# Nanobody mutants against an Oxytricha trifallax mRNA m(6)A methyltransferase

Target, the mRNA m(6)A methyltransferase of Oxytricha trifallax (possibly a single domain): MRRSNKNSYQYQGCIKDQSMWNQIFSDHQVNELGNLFDAIVMDPPWNDTACKLGYQILKDIEIFKNIPIQKLQKNGYLFIWITNLKLESCLEYLKSIGYKRAEILTWVKLNEDKTLHSRIGFDLRHVTEFCVVARPDNKFSELKRISFTHNVPNIIISPVRLVSQKPYQLYEYIEQLLPNRKYAEIFGRPHNHRPYWTTIGNEAIYFLNGQPSKVNKQ

Starting nanobody, numbered sequentially along its chain: QVQLQESGGGLVQAGGSLRLSCAASGTIANISRMGWYRQAPGKERELVASIFRNGYPDYADSVKGRFTISRDNAKNTVYLQMNSLKPEDTAVYYCAVNELDDDSDDSDYLYWGQGTQVTVSS

Structure prediction before any mutation:
Amino acid sequence: MRRSNKNSYQYQGCIKDQSMWNQIFSDHQVNELGNLFDAIVMDPPWNDTACKLGYQILKDIEIFKNIPIQKLQKNGYLFIWITNLKLESCLEYLKSIGYKRAEILTWVKLNEDKTLHSRIGFDLRHVTEFCVVARPDNKFSELKRISFTHNVPNIIISPVRLVSQKPYQLYEYIEQLLPNRKYAEIFGRPHNHRPYWTTIGNEAIYFLNGQPSKVNKQ
Amino acid sequence: QVQLQESGGGLVQAGGSLRLSCAASGTIANISRMGWYRQAPGKERELVASIFRNGYPDYADSVKGRFTISRDNAKNTVYLQMNSLKPEDTAVYYCAVNELDDDSDDSDYLYWGQGTQVTVSS
């Protein structure tokens, strides 16, 4: 695939950094659907400590309050990596921003030798991770929703990568579901240099027009 | 399944203010977006403002800077503060509420209040 340097951006900063968000809003144009990005992937730094559910929900919602979803897209899709303990928090967050869970994508994790990558959970051994696929309500909006192509399965079976990395197959799935669009990853890592992808996170390298640039100072 | 009770309309001189309120009751657990439409005589119903459960507002261009939408999630009530009213704001104002059904797309509903008259005299 030919990568276009003009359409790959990276933004370094905390989600609480309004100057970072303002730069993103200035650098990108809203499209005919009301979106800066038609798909947004999130891998939130969930609080994985054993906590009461109520405490976890409040803390997770506080993290999410600083992500301006409604400014980033009006008629697009969210892809949110979750853990087993975070499903309820994720659904409450989605409801609070006018989004509805549409699908759940399952990642079956493998070792290098193609055996299942197993970790001890509370009651079972865990070999999967989940990505919630969500879309906005369409009752208040007159904008037409993007149609998925319906050409990918709800499962990824692939080896684990470096620490905390999610499978690159998700990005390929999104590009197949929503071809010729603009995409974003929040809490992203600097190693993602895909054309038409904007990476937002503490380790992101700032690219303008697809060219590397110096990390912006505070 | 969702019932809406609107209040706060009336007659006001141009430049004046009114505050509308709308309380939702019934099956309210999945209410996400609440807002206001209006319909002037001989015109189509138009969206005025809406607000998500997280507090993010959206406004029609014609009312930005003059109207403020807010909601009290504990009371399931939405408010529209209308300042600097103009005669062209004269309309029946309708509360609207979106209920999201977790089970399917085609179960989502938009519920309507009965409307409250706002009249702005010159």

Nothing here is measured: every structure and every effect on binding is a computed prediction.

## 1. Position 100

The mutation L to F at position 100, in CDR3, is flagged for a predicted loss of affinity against the parent, the best design so far. In the parent, L100 rests against target G98 and D137, whereas the mutant cannot be placed reliably on the target. A broad, rigid ring may fit this spot less well than a smaller aliphatic side chain. L100 stays.

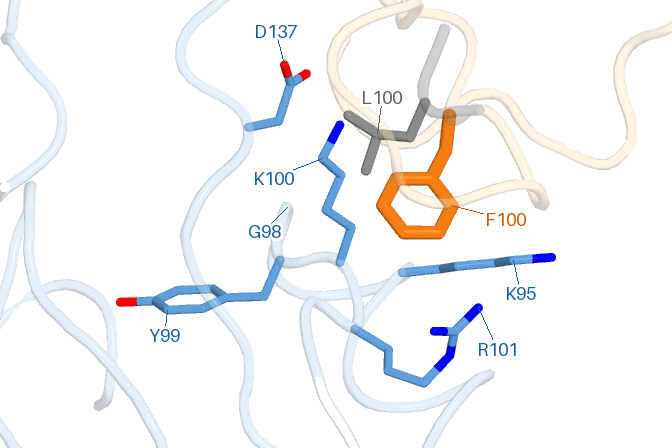
L to F at position 100, with the old side chain gray, the new one orange and target K95, G98, Y99, K100, R101 and D137 blue. These views use one predicted model apiece and draw its polar contacts as dashes; only those that persist from model to model count as bonds in the text.

## 2. Positions 32 and 52

With S to Y at position 32 and F to W at position 52, predicted affinity falls below the parent's. S32 in CDR1 hydrogen-bonds to the backbone of target K95 and G98, while F52 in CDR2 lies against target Q70, I97 and G98. The mutant has no well-defined binding mode. Both mutations add bulk near the end of a target helix, so crowding is plausible, but neither can be blamed individually. Both are dropped.

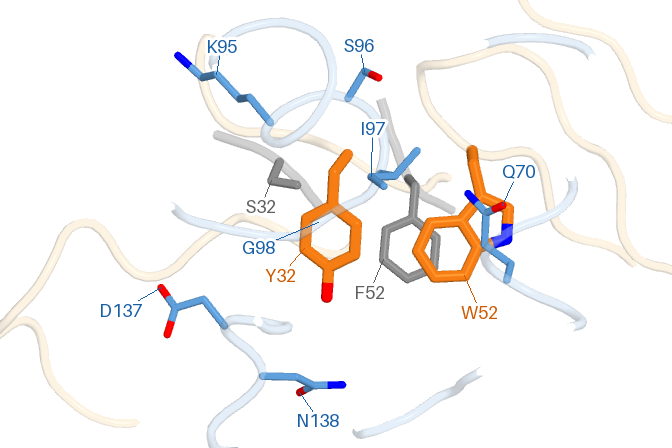
S to Y at position 32 and F to W at position 52, with target Q70, K95, S96, I97, G98, D137 and N138.

## 3. Position 98

If N to L at position 98 is introduced, binding is expected to improve. N98 in CDR3 hydrogen-bonds to target D137 and touches both D137 and F140. Leucine gives up the hydrogen bond but keeps those neighbors and also reaches target K139. Elsewhere, binder Y37 gains a hydrogen bond to the F140 backbone, and binder L100 loses contact with D137.

Nonpolar contact with the F140 ring and the lysine's hydrocarbon stem probably outweighs the lost polar bond. This mutant becomes the parent.

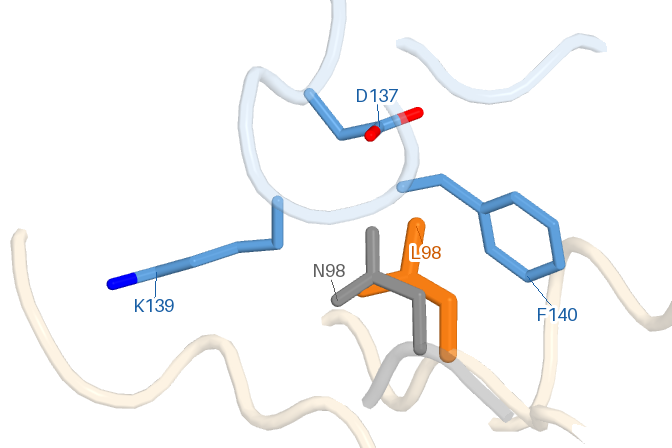
N to L at position 98, with target D137, K139 and F140.

## 4. Position 56

The mutation Y to R at position 56 greatly weakens modelled affinity for the target. Y56 in CDR2 leans on the target helix at Q70 and K71, and with arginine the docking becomes uncertain. The mutation removes a flat aromatic surface and puts a positive charge near target K71 and K74, where repulsion could add to the cost. The parent is kept.

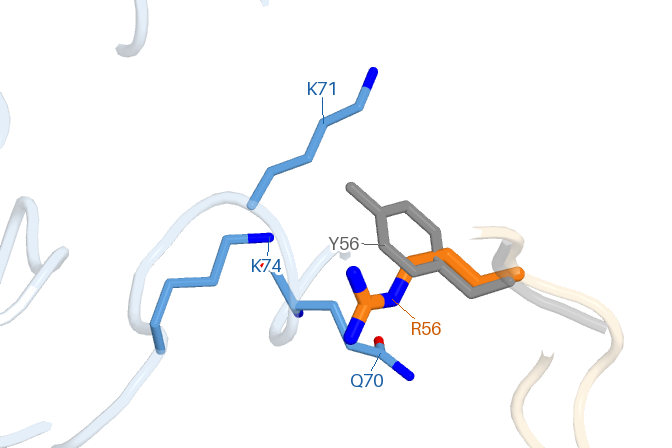
Y to R at position 56, laid onto the parent's pose, with target Q70, K71 and K74.

## 5. Position 56

If the binder takes on Y to L at position 56, its predicted engagement with the target is severely impaired. Again, no dependable complex emerges to replace the one in which Y56 meets target Q70 and K71. Leucine is uncharged, so repulsion cannot be the whole explanation at this position, and hydrophobicity alone is evidently insufficient. The tyrosine's shape or polar tip probably matters, and Y56 is retained.

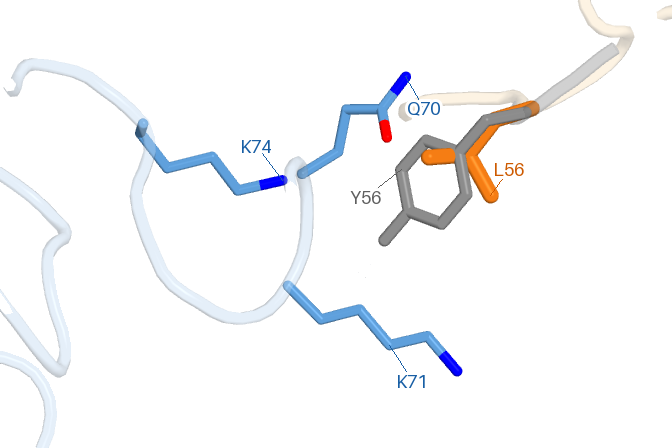
Y to L at position 56, with target Q70, K71 and K74.

## 6. Position 50

The mutation S to P at position 50 is flagged for a large predicted loss of affinity. S50, at the start of CDR2, is among the residues surrounding target F140. The proline mutant finds no convincing position on the target. Proline lacks a backbone NH and restricts the chain's geometry, so it may distort the strand that lines this pocket. The mutation is discarded.

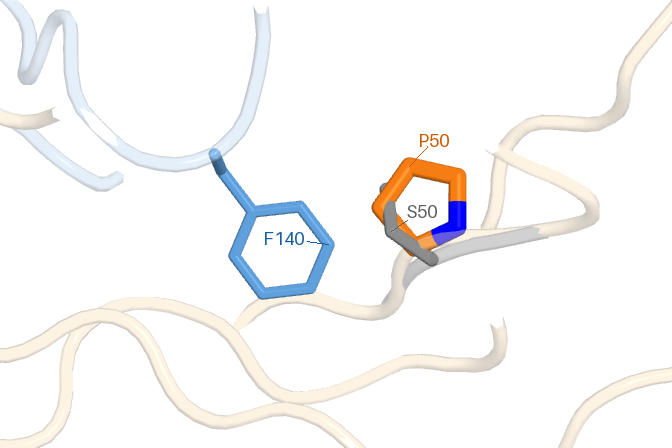
S to P at position 50, laid onto the parent's pose, with target F140.

## 7. Position 53

With R to N at position 53, computed affinity is lower than the parent's. R53 in CDR2 forms a salt bridge with target E92, lies along K95 and S96, and makes a backbone-to-backbone hydrogen bond with S96. The mutant's placement is unresolved. Asparagine is both shorter and neutral, so this mutant alone cannot distinguish lost surface from lost charge. R53 stays.

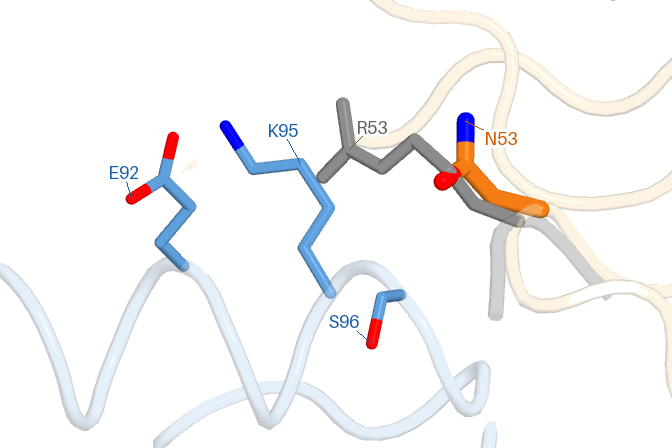
R to N at position 53, with target E92, K95 and S96.

## 8. Position 56

If Y to N at position 56 is introduced, binding is predicted to suffer. Asparagine replaces the ring's contact with target Q70 and K71 with a hydrogen bond to Q70. At the same time, binder N54 loses its own hydrogen bond to Q70 and its contact with target I97.

The new bond thus appears to displace an existing one. The penalty is smaller than with arginine or leucine, perhaps because the amide can still engage Q70, but none of these replacements matches tyrosine. The parent is unchanged.

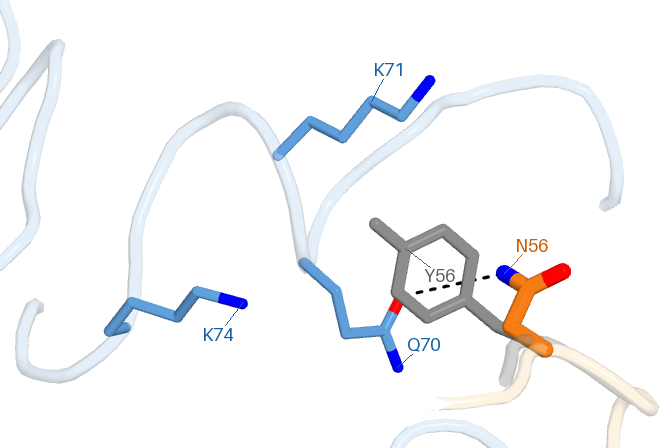
Y to N at position 56, with target Q70, K71 and K74.

## 9. Position 53

The mutation R to W at position 53 leaves predicted affinity about where it is. Tryptophan keeps the backbone hydrogen bond and the contact with target S96, but loses the E92 salt bridge and the contact with K95. Elsewhere, binder D108 gains contact with target K100.

The salt bridge therefore seems dispensable. Since asparagine fares worse, a large side chain covering this helix may matter more than charge. With no clear gain, the parent keeps R53.

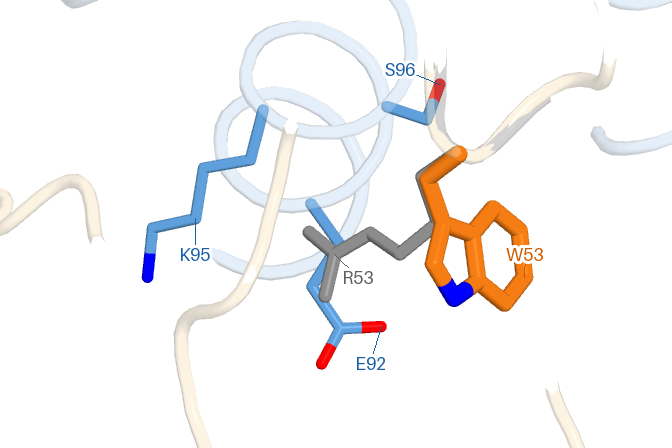
R to W at position 53, with target E92, K95 and S96.

## 10. Position 50

If the binder takes on S to R at position 50, its engagement with the target is expected to weaken sharply. The small serine sits against target F140, and the arginine mutant yields no trustworthy bound structure. A long, charged side chain probably crowds the space the ring occupies. Together with the proline result, this suggests a need for a small residue with ordinary backbone geometry. S50 remains.

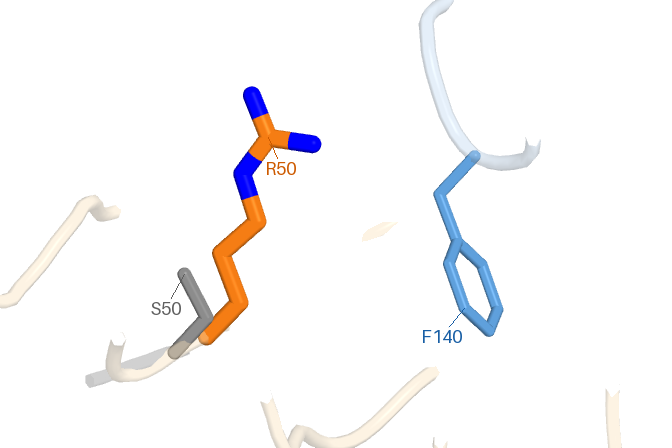
S to R at position 50, with target F140.

## 11. Position 35

The mutation G to A at position 35 is flagged for a large drop in predicted affinity. G35, at the end of CDR1, only grazes target F140, yet the alanine mutant cannot be docked with any certainty. So faint a contact does not itself explain the loss. One possibility is that glycine's lack of a side chain leaves room for the ring, which even a methyl group would obstruct. Glycine is kept.

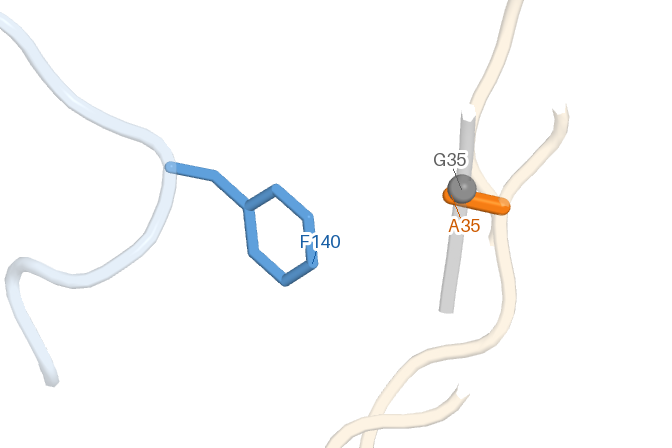
G to A at position 35, with target F140.

## 12. Positions 101 and 108

With D to S at position 101 and D to S at position 108, both in CDR3, predicted affinity rises above the parent's. D101 makes a backbone hydrogen bond to target K100, whereas S101 has no persistent target contact. D108 forms a salt bridge with target K100 and touches K139. S108 instead hydrogen-bonds to target D137 and, through the backbone, to K139.

Other contacts shift too. Binder Y56 gains a hydrogen bond to target K74, and binder L100 gains contact with target K95 and D137. Binder R33 loses a salt bridge with D137, while binder D102 and S104 lose backbone hydrogen bonds to target R101 and K100, respectively.

A small neutral hydroxyl may suit the neighborhood of D137 better than another carboxylate, but neither mutation is tested alone, so the credit belongs to the pair. Both pass into the new parent.

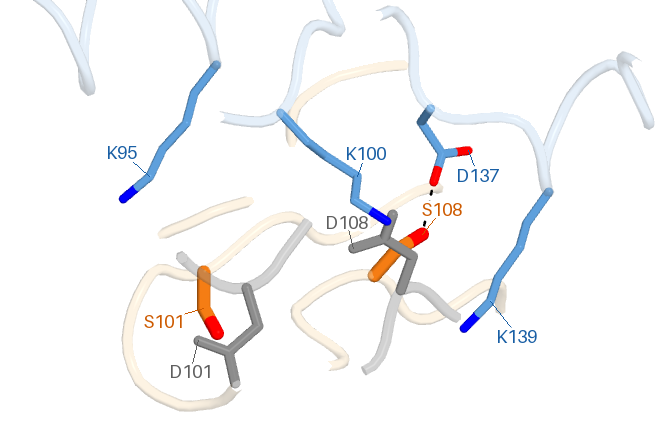
D to S at position 101 and D to S at position 108, with target K95, K100, D137 and K139.

## 13. Position 96

If A to L at position 96 is introduced, modelled binding improves. Both side chains, at the base of CDR3, touch target F140, and the larger leucine probably fills the space beside the ring more completely. Binder R45 gains a salt bridge with target E142, and binder D102 gains contact with target L91. Binder Y37 no longer presses against F140, and binder L100 again loses D137.

The benefit may partly reflect this wider adjustment. Added bulk near F140 is favored here, unlike at positions 35 and 50, and the mutant becomes the parent.

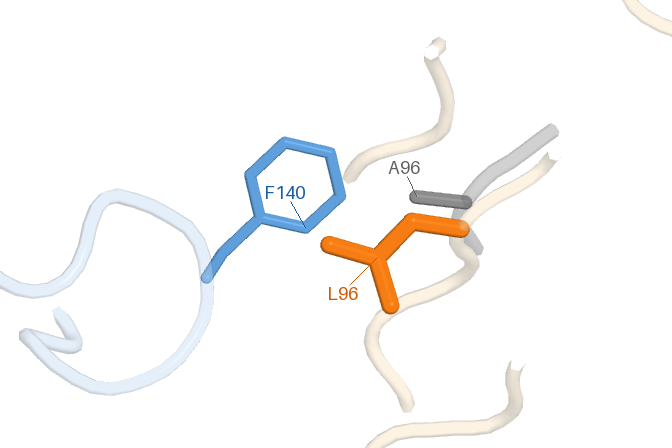
A to L at position 96, with target F140.

## 14. Position 100

The mutation L to I at position 100 leaves expected affinity essentially unchanged. Isoleucine preserves leucine's contacts with target K95 and G98 and adds one with target K100, to no evident benefit. Given the earlier phenylalanine result on a different parent, the site seems to prefer a medium aliphatic side chain, with little regard for branching. L100 is retained.

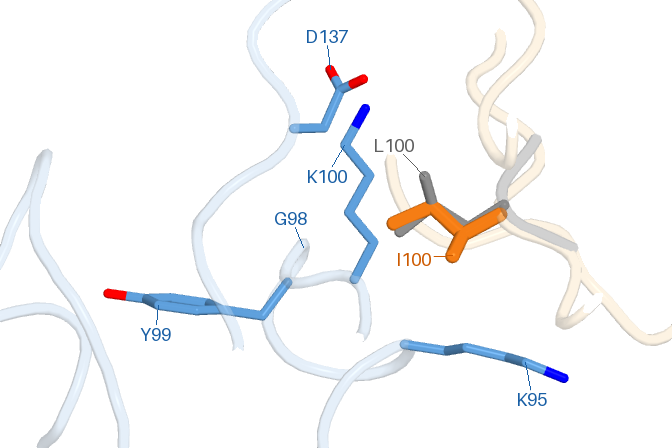
L to I at position 100, with target K95, G98, Y99, K100 and D137.

## 15. Position 104

If the binder takes on S to P at position 104, its predicted engagement with the target is greatly reduced. S104 in CDR3 only brushes target R101, but the proline mutant has no credible binding orientation. Direct contacts do not account for this. Proline may prevent a loop conformation that neighboring residues need. The mutation is not carried forward.

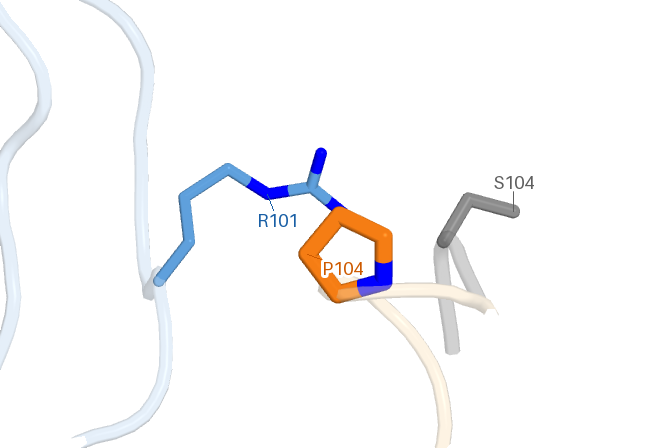
S to P at position 104, laid onto the parent's pose, with target R101.

## Final design

The best design is mutant 13: QVQLQESGGGLVQAGGSLRLSCAASGTIANISRMGWYRQAPGKERELVASIFRNGYPDYADSVKGRFTISRDNAKNTVYLQMNSLKPEDTAVYYCLVLELSDDSDDSSYLYWGQGTQVTVSS

It carries A to L at position 96, N to L at position 98, and D to S at positions 101 and 108. Its predicted binding is far better than the starting nanobody's, and its interface is modelled with confidence.

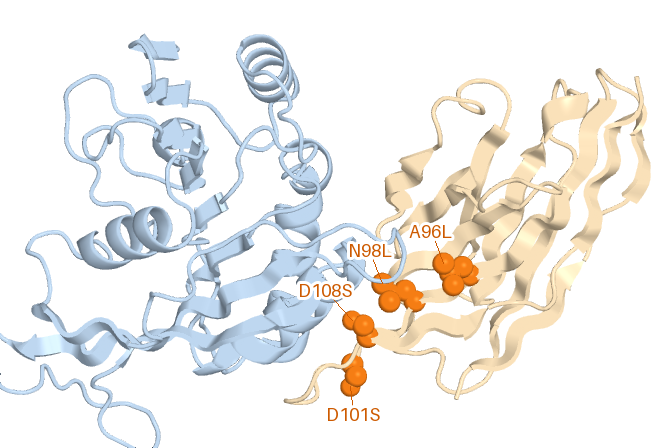
The final complex, with the target pale blue, the binder pale orange and side chains that differ from the start as orange spheres.

## What the predictions favor

The predictions favor enclosing target F140 with binder R33, L47, S50, L96, L98 and L110, while Y37 hydrogen-bonds to its backbone. Leucine is preferred at binder positions 96 and 98, whereas G35 and S50 appear to need to stay small. On the same target loop, binder S108, introduced together with S101, bonds to D137 and K139. Binder R45 pairs with target E142, and binder D106 with target K100 and K139.

Along target E92 to G98, the favored binder keeps the hydrogen bonds of N30, S32 and N54, the ring of F52, a large residue such as R or W at position 53, and L or I at position 100. Against target Q70, K71 and K74, tyrosine is the best residue tried at binder position 56.

The predictions argue against proline at binder positions 50 and 104, arginine at 50, alanine at 35, asparagine at 53, phenylalanine at 100, and enlarging positions 32 and 52 together.